# A nanobody against a CaMKII association-domain protein

The target was a calcium/calmodulin-dependent protein kinase II association-domain protein from the Terrabacteria group.

Target sequence: MEGEAELWNFLERHLRSIYEGDWATYEATTHEELSLYEWFVTPHRLDGLPFHRFMVEKNWATRGRAYRLDLLEKRLQRYGDVAIFSYTLLLTVEEEAGLRHRAVNESRVAVRFPEGWKVVHVHKSPAG

Starting nanobody, numbered sequentially along the chain: QVQLQESGGGLVQAGSSLRLACAATGSTSSIFMTGWYRQAPGKQRGMVAIILSQGDTLYADSVKGRFTISRDNAKNTVYLQMNSLKPEDTATYYCHAVESYDGNILWARGSYWGQGTQVTVSS

Folding the sequences together gives this model.
Amino acid sequence: MEGEAELWNFLERHLRSIYEGDWATYEATTHEELSLYEWFVTPHRLDGLPFHRFMVEKNWATRGRAYRLDLLEKRLQRYGDVAIFSYTLLLTVEEEAGLRHRAVNESRVAVRFPEGWKVVHVHKSPAG
Amino acid sequence: QVQLQESGGGLVQAGSSLRLACAATGSTSSIFMTGWYRQAPGKQRGMVAIILSQGDTLYADSVKGRFTISRDNAKNTVYLQMNSLKPEDTATYYCHAVESYDGNILWARGSYWGQGTQVTVSS
Repeated sequence: MEGEAELWNFLERHLRSIYEGDWATYEATTHEELSLYEWFVTPHRLDGLPFHRFMVEKNWATRGRAYRLDLLEKRLQRYGDVAIFSYTLLLTVEEEAGLRHRAVNESRVAVRFPEGWKVVHVHKSPAG
Repeated sequence: QVQLQESGGGLVQAGSSLRLACAATGSTSSIFMTGWYRQAPGKQRGMVAIILSQGDTLYADSVKGRFTISRDNAKNTVYLQMNSLKPEDTATYYCHAVESYDGNILWARGSYWGQGTQVTVSS
């Protein structure tokens, strides 16, 4: 079965799909009944994929700009077929006026299904 | 700072229509996304409809085909046209706006809520 490094590779593939606007990969790595807390969009839970598709296709992607993701303070907790990823995500994007950064604390829960791992829950909060 | 004021709520019978308005004042030029959310007693506040500054819209499944979100940029006002109202639509409706740099949610820098307007739909 998958080791810890393979699980972090899964998470990184999932995260890069967001910032590259790769809906096919995002959908393949995410459960259709996803729940999300995205504090700067709304303080309330968003359920399902329609919101994510809308934002991935419309505005979350870096749109070909150079970018970097750094996962800091990483922790993986695995309980059988359940994996809990915790980290601070540092996004760096090359904008016209120079580099811009955003840090977000995230946790994501993934579950192993017959077709592979899928993210089922995302919680984001301010990292300062 | 941005202030949002909702209007247009009321008590109506099932099958009726209402139009909600969310008027924005203050430093409104950076608003990237405006939406309507609703909260019924005992429930969490949930998304109803969202409109981006470039005009793209998203609706909750429960309101698709009945509700339409639109924007009048000259008045800094976002509307929710609610047709074929059902008792299940009864809720307080809140306007929400998100500011961002460059119209990109990656750089969201604040959000604002209105005070809410009550919609009650009797059977």

All structures and outcomes here came from computation rather than measurement, and real binding may differ.

## CDR3 and CDR1

The first candidate was Val98Tyr + Tyr101His. Binder Val98 grazed target Phe40 and Val41, and Tyr101 grazed target Arg100. With these substitutions, predicted binding held roughly steady. Tyr98 packed against both neighbours and hydrogen-bonded to the Val41 backbone, while His101 remained peripheral. The added contacts brought no clear benefit, so the starting design remained the reference, the best design so far.

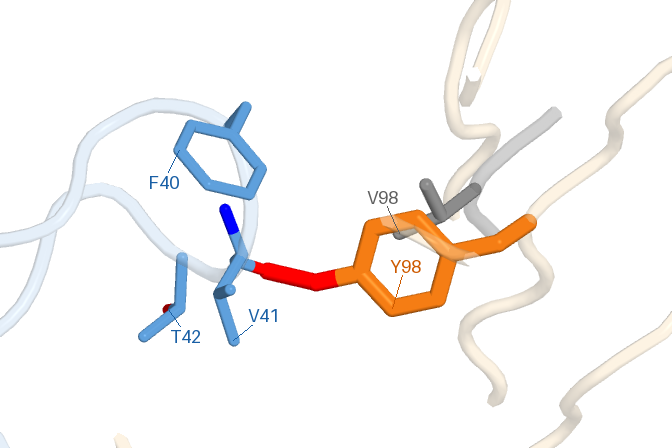
Val98Tyr beside target Phe40, Val41 and Thr42, with the old side chain gray, the new one orange and the target blue. Throughout, dashed lines are the polar contacts of just the one model drawn; the text counts only contacts that most of the models share.

Phe32Lys replaced a CDR1 ring that rested on target Asn59. Compared with the reference, this candidate showed a gain in predicted affinity. Lys32 made no lasting contact, but the binder shifted, bringing its Met33 onto target Phe40 and its Gln54 into a hydrogen bond with the target Lys58 backbone. The benefit probably came indirectly, through this repositioning. The candidate became the reference.

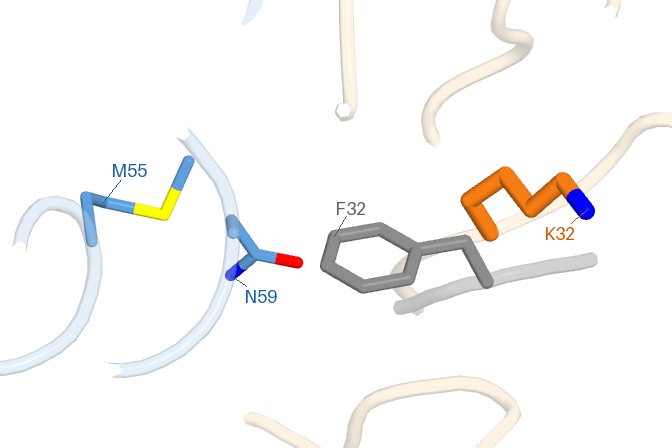
Phe32Lys near target Met55 and Asn59.

## CDR2 and the Phe51–Phe54 patch

Ile50Arg + Thr57Glu altered CDR2, where Ile50 packed against target Phe51 and Phe54 and Thr57 brushed Phe54. There was reason to expect much weaker binding. No reliable bound arrangement emerged. Burying a charge against aromatic rings was a plausible cause, though neither substitution was tested alone.

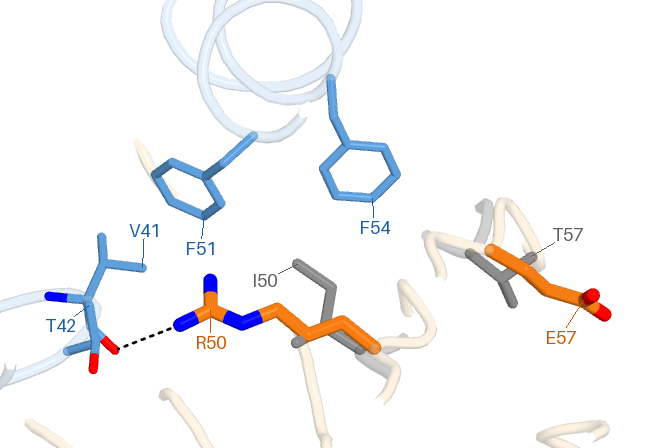
Ile50Arg + Thr57Glu with target Val41, Thr42, Phe51 and Phe54.

## The CDR3 contact surface

In Val98Tyr + Trp107Glu, the binder's original valine touched target Phe40, while its tryptophan lay against target Tyr19, Leu91, Arg102, Ala103 and Val104. The prediction was a large weakening. The binder moved, Tyr98 hydrogen-bonded to target Asn59, and Glu107 formed a salt bridge with Arg102. That ion pair probably could not replace the broad packing of an indole ring.

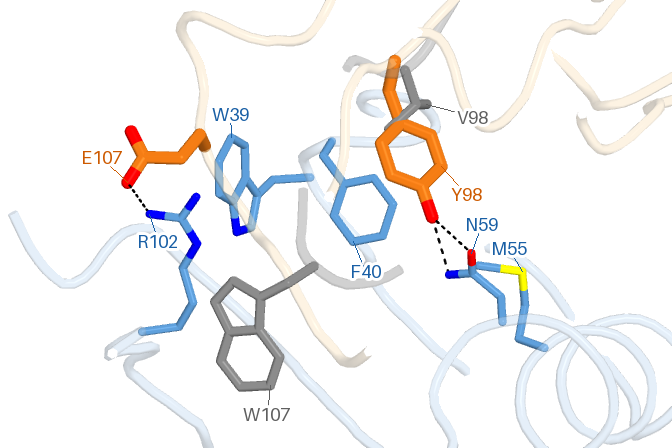
Val98Tyr + Trp107Glu near target Trp39, Phe40, Met55, Asn59 and Arg102, with the old binder laid onto the new pose.

Ile105Phe enlarged a binder residue that leaned on target Trp60. With this substitution, modelled binding fell sharply. Phe105 reached target Met55 and Asn59, but the binder shifted and lost the Met33 and Gln54 contacts gained earlier. Hydrophobicity alone was evidently insufficient, and shape probably mattered too.

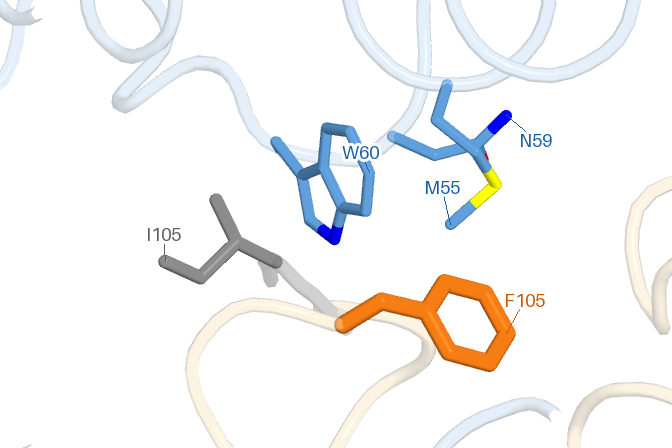
Ile105Phe near target Met55, Asn59 and Trp60, with the old binder laid onto the new pose.

## The aromatic patch and the rim at Arg100

Leu58Trp + Tyr101Glu changed a binder leucine lying on target Phe51 and Phe54, and a tyrosine lying on target Arg102. Relative to the reference, computed affinity rose. Trp58 covered the same phenylalanines, Glu101 formed a salt bridge with target Arg100, and a shift brought binder Met47 onto Phe51. A broader aromatic face, a complementary charge or both could have helped. Both substitutions joined Lys32 in the new reference.

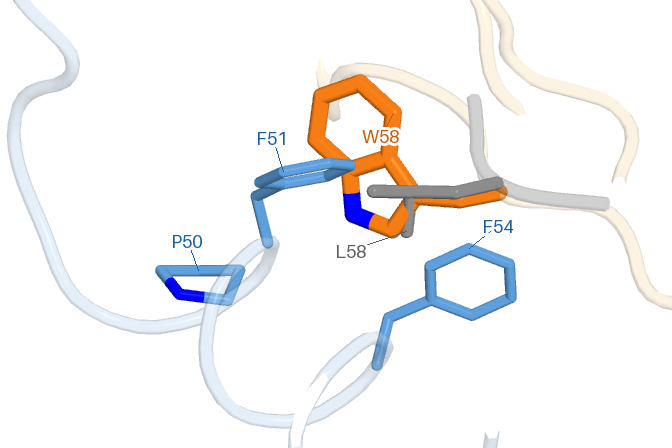
Leu58Trp against target Pro50, Phe51 and Phe54.

## Around the target's Phe54–Asn59 stretch

Next came Asp56Trp + Ile105Thr. Binder Asp56 touched target Phe54 and formed a salt bridge with Lys58. Binder Ile105 now packed against target Phe40 and Met55, with a backbone hydrogen bond to Asn59. Binding was expected to become far weaker. Trp56 kept the packing but not the salt bridge, and Thr105 traded nonpolar contacts for hydrogen bonds to target Asn59 and Trp60. Either loss could have been responsible.

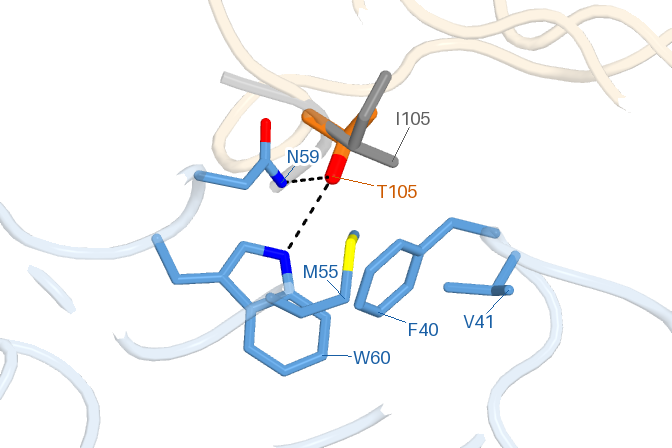
Ile105Thr among target Phe40, Val41, Met55, Asn59 and Trp60.

Trp58Gly + Ile105Pro removed the binder's ring from target Phe51 and Phe54 and its isoleucine from Phe40 and Met55. The computed verdict was much weaker binding. The binder shifted, with Gly58 scarcely reaching Phe54 and Pro105 resting on target Trp60. Giving up two hydrophobic anchors probably explained the drop.

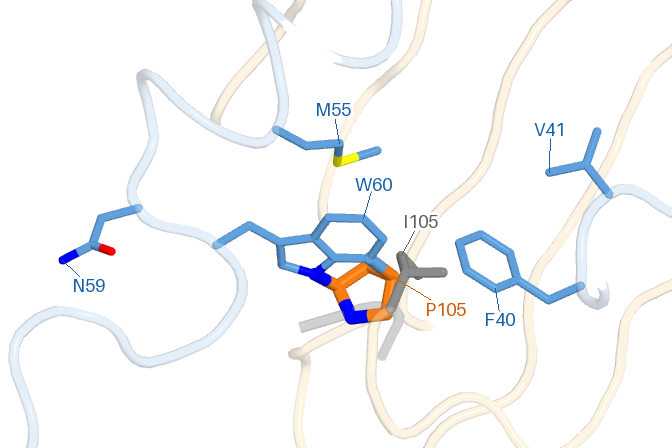
Ile105Pro among target Phe40, Val41, Met55, Asn59 and Trp60.

Leu52Ile + Thr57Pro returned to CDR2, where Leu52 lay against target Phe54 and Lys58, and Thr57 skimmed Phe54. With this pair, predicted binding weakened greatly. Ile52 touched target Asn59 instead of Lys58, Pro57 stayed marginal, and binder Ile50 lost target Phe51. Altered branching or proline's rigid backbone may have distorted the loop.

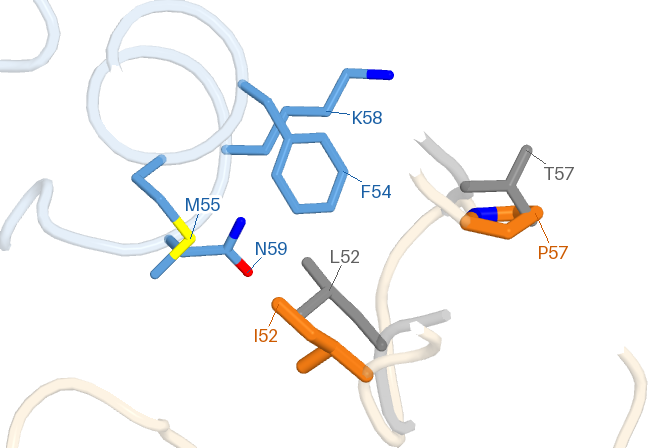
Leu52Ile + Thr57Pro near target Phe54, Met55, Lys58 and Asn59.

Ile50Val + Asp102Glu involved a binder isoleucine on target Phe51 and an aspartate paired with target Arg100, close to the like-charged Glu95. Against the reference, modelled affinity was about unchanged. Val50 still touched Phe51. Glu102 lost the salt bridge and stayed near Glu95, while binder Trp107 gained a hydrogen bond to that glutamate. These conservative changes seemed tolerable but were not carried forward.

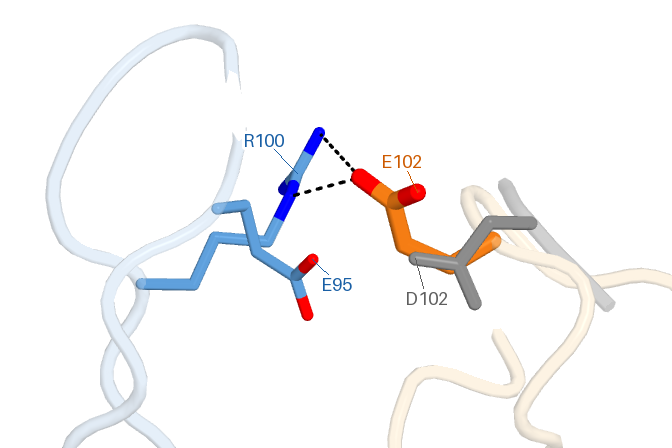
Asp102Glu with target Glu95 and Arg100.

Ile105Ser + Ala108Gly shrank the binder's isoleucine on target Phe40 and Met55 and an alanine that just reached Phe40. There was reason to expect weaker binding. Ser105 only brushed target Asn59, Gly108 remained marginal, and binder Leu106 lost target Tyr19 and Phe40. Reduced nonpolar bulk probably loosened the loop's fit.

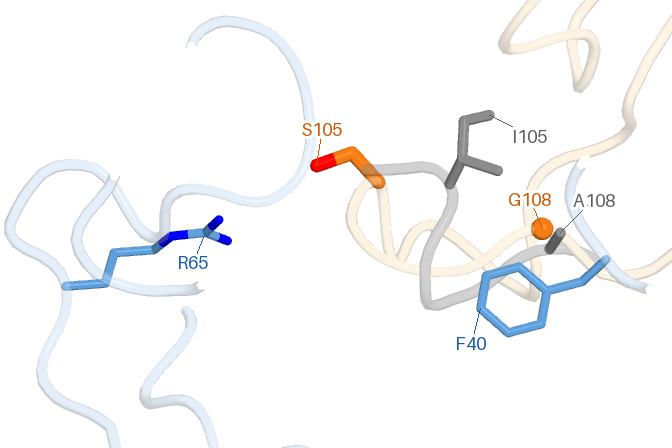
Ile105Ser + Ala108Gly near target Phe40 and Arg65, with the old binder laid onto the new pose.

Leu52Asn put a polar amide where the binder's leucine met target Phe54 and Lys58. The prediction was for weakened binding. Asn52 hydrogen-bonded to target Asn59, but the leucine's packing disappeared, as did binder Asp56's salt bridge. Since the isoleucine candidate also suffered, leucine's particular shape may have helped seat CDR2.

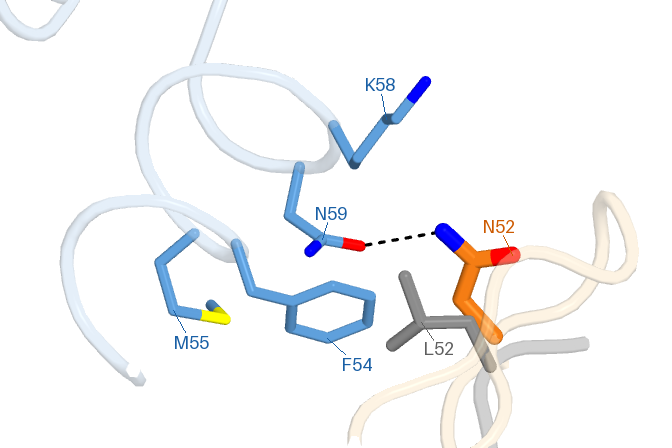
Leu52Asn near target Phe54, Met55, Lys58 and Asn59.

## CDR3 between Trp60 and the Arg100–Arg102 strand

Ile105Pro + Trp107Phe replaced the binder's isoleucine on target Phe40 and Met55 and its tryptophan along target Arg100, His101 and Arg102. With both changes, computed binding declined. Pro105 touched Met55 and Asn59, and Phe107 kept both arginines while reaching target Leu91 and Val93. However, binder Gly103 and Asn104 lost hydrogen bonds to target Asn59 and Trp60, perhaps because proline reshaped the loop.

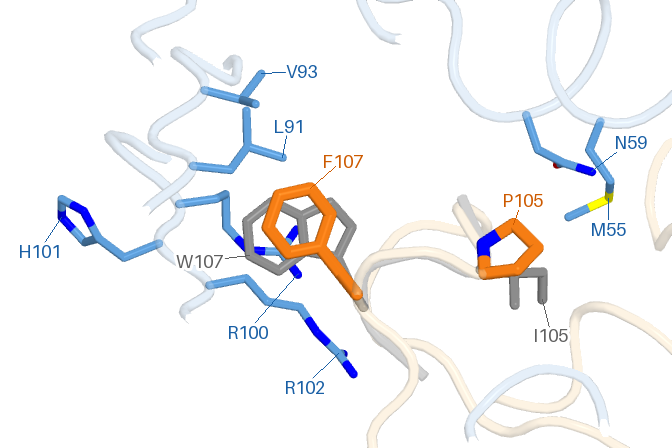
Ile105Pro + Trp107Phe with target Met55, Asn59, Leu91, Val93, Arg100, His101 and Arg102.

Asp56Glu + Leu106Ser changed the binder's partner for target Lys58 and a leucine nestled among target Tyr19, Phe40, Trp60 and Arg102. Compared with the reference, this candidate lost predicted affinity. Glu56 kept its charge but not the salt bridge, and Ser106 retained only the backbone hydrogen bond to Arg102. The vacated aromatic pocket was a likely cost, although the two effects were not separated.

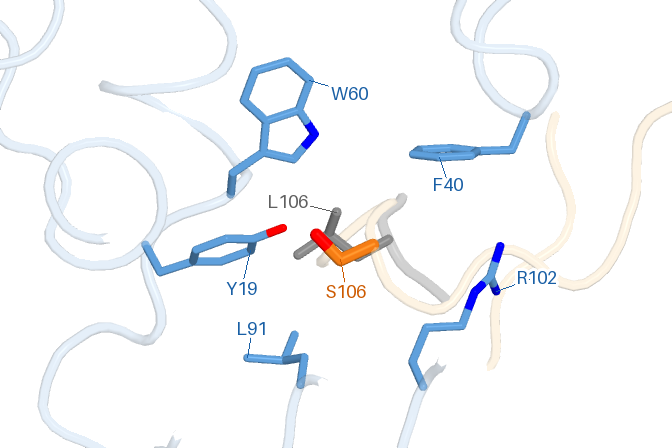
Leu106Ser among target Tyr19, Phe40, Trp60, Leu91 and Arg102.

Asn104Phe replaced a binder amide that touched target Trp60 and hydrogen-bonded to the backbone of Asn59 and Trp60. Binding was expected to weaken. Phe104 lay against target Arg63 and Arg65 instead. Its ring could not supply the amide's hydrogen bonds, which had probably pinned the loop.

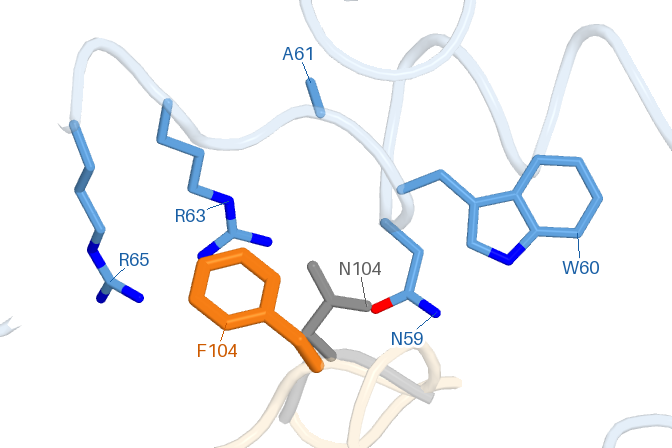
Asn104Phe near target Asn59, Trp60, Ala61, Arg63 and Arg65.

## The interface as a whole

The best design carried Phe32Lys + Leu58Trp + Tyr101Glu. It had a confidently modelled interface and was predicted to bind far better than the starting nanobody.

Final sequence: QVQLQESGGGLVQAGSSLRLACAATGSTSSIKMTGWYRQAPGKQRGMVAIILSQGDTWYADSVKGRFTISRDNAKNTVYLQMNSLKPEDTATYYCHAVESEDGNILWARGSYWGQGTQVTVSS

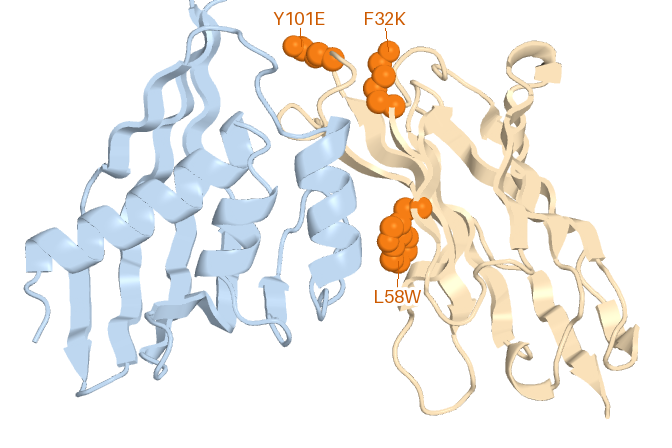
The final complex, with the target pale blue, the binder pale orange and the substituted side chains as orange spheres.

The predictions favored nonpolar cover for target Phe51 and Phe54, supplied by binder Trp58, Leu52 and a small aliphatic residue at 50. In CDR3, they favored Ile105 against target Phe40 and Met55, Leu106 in the aromatic pocket, and Trp107 along the Arg100–Arg102 strand. Polar groups suited specific partners: binder Asn104 for the target backbone at 59 and 60, Asp56 for target Lys58, and Glu101 for target Arg100. Binder position 32 did better with lysine than phenylalanine, despite losing its contact.

The predictions argued against charges on the phenylalanine patch, small polar replacements for hydrophobic anchors, and prolines in the contacting loops, though much of this evidence came from paired substitutions. Every candidate that replaced Ile105 or Leu52 fared worse, even when it gained hydrogen bonds.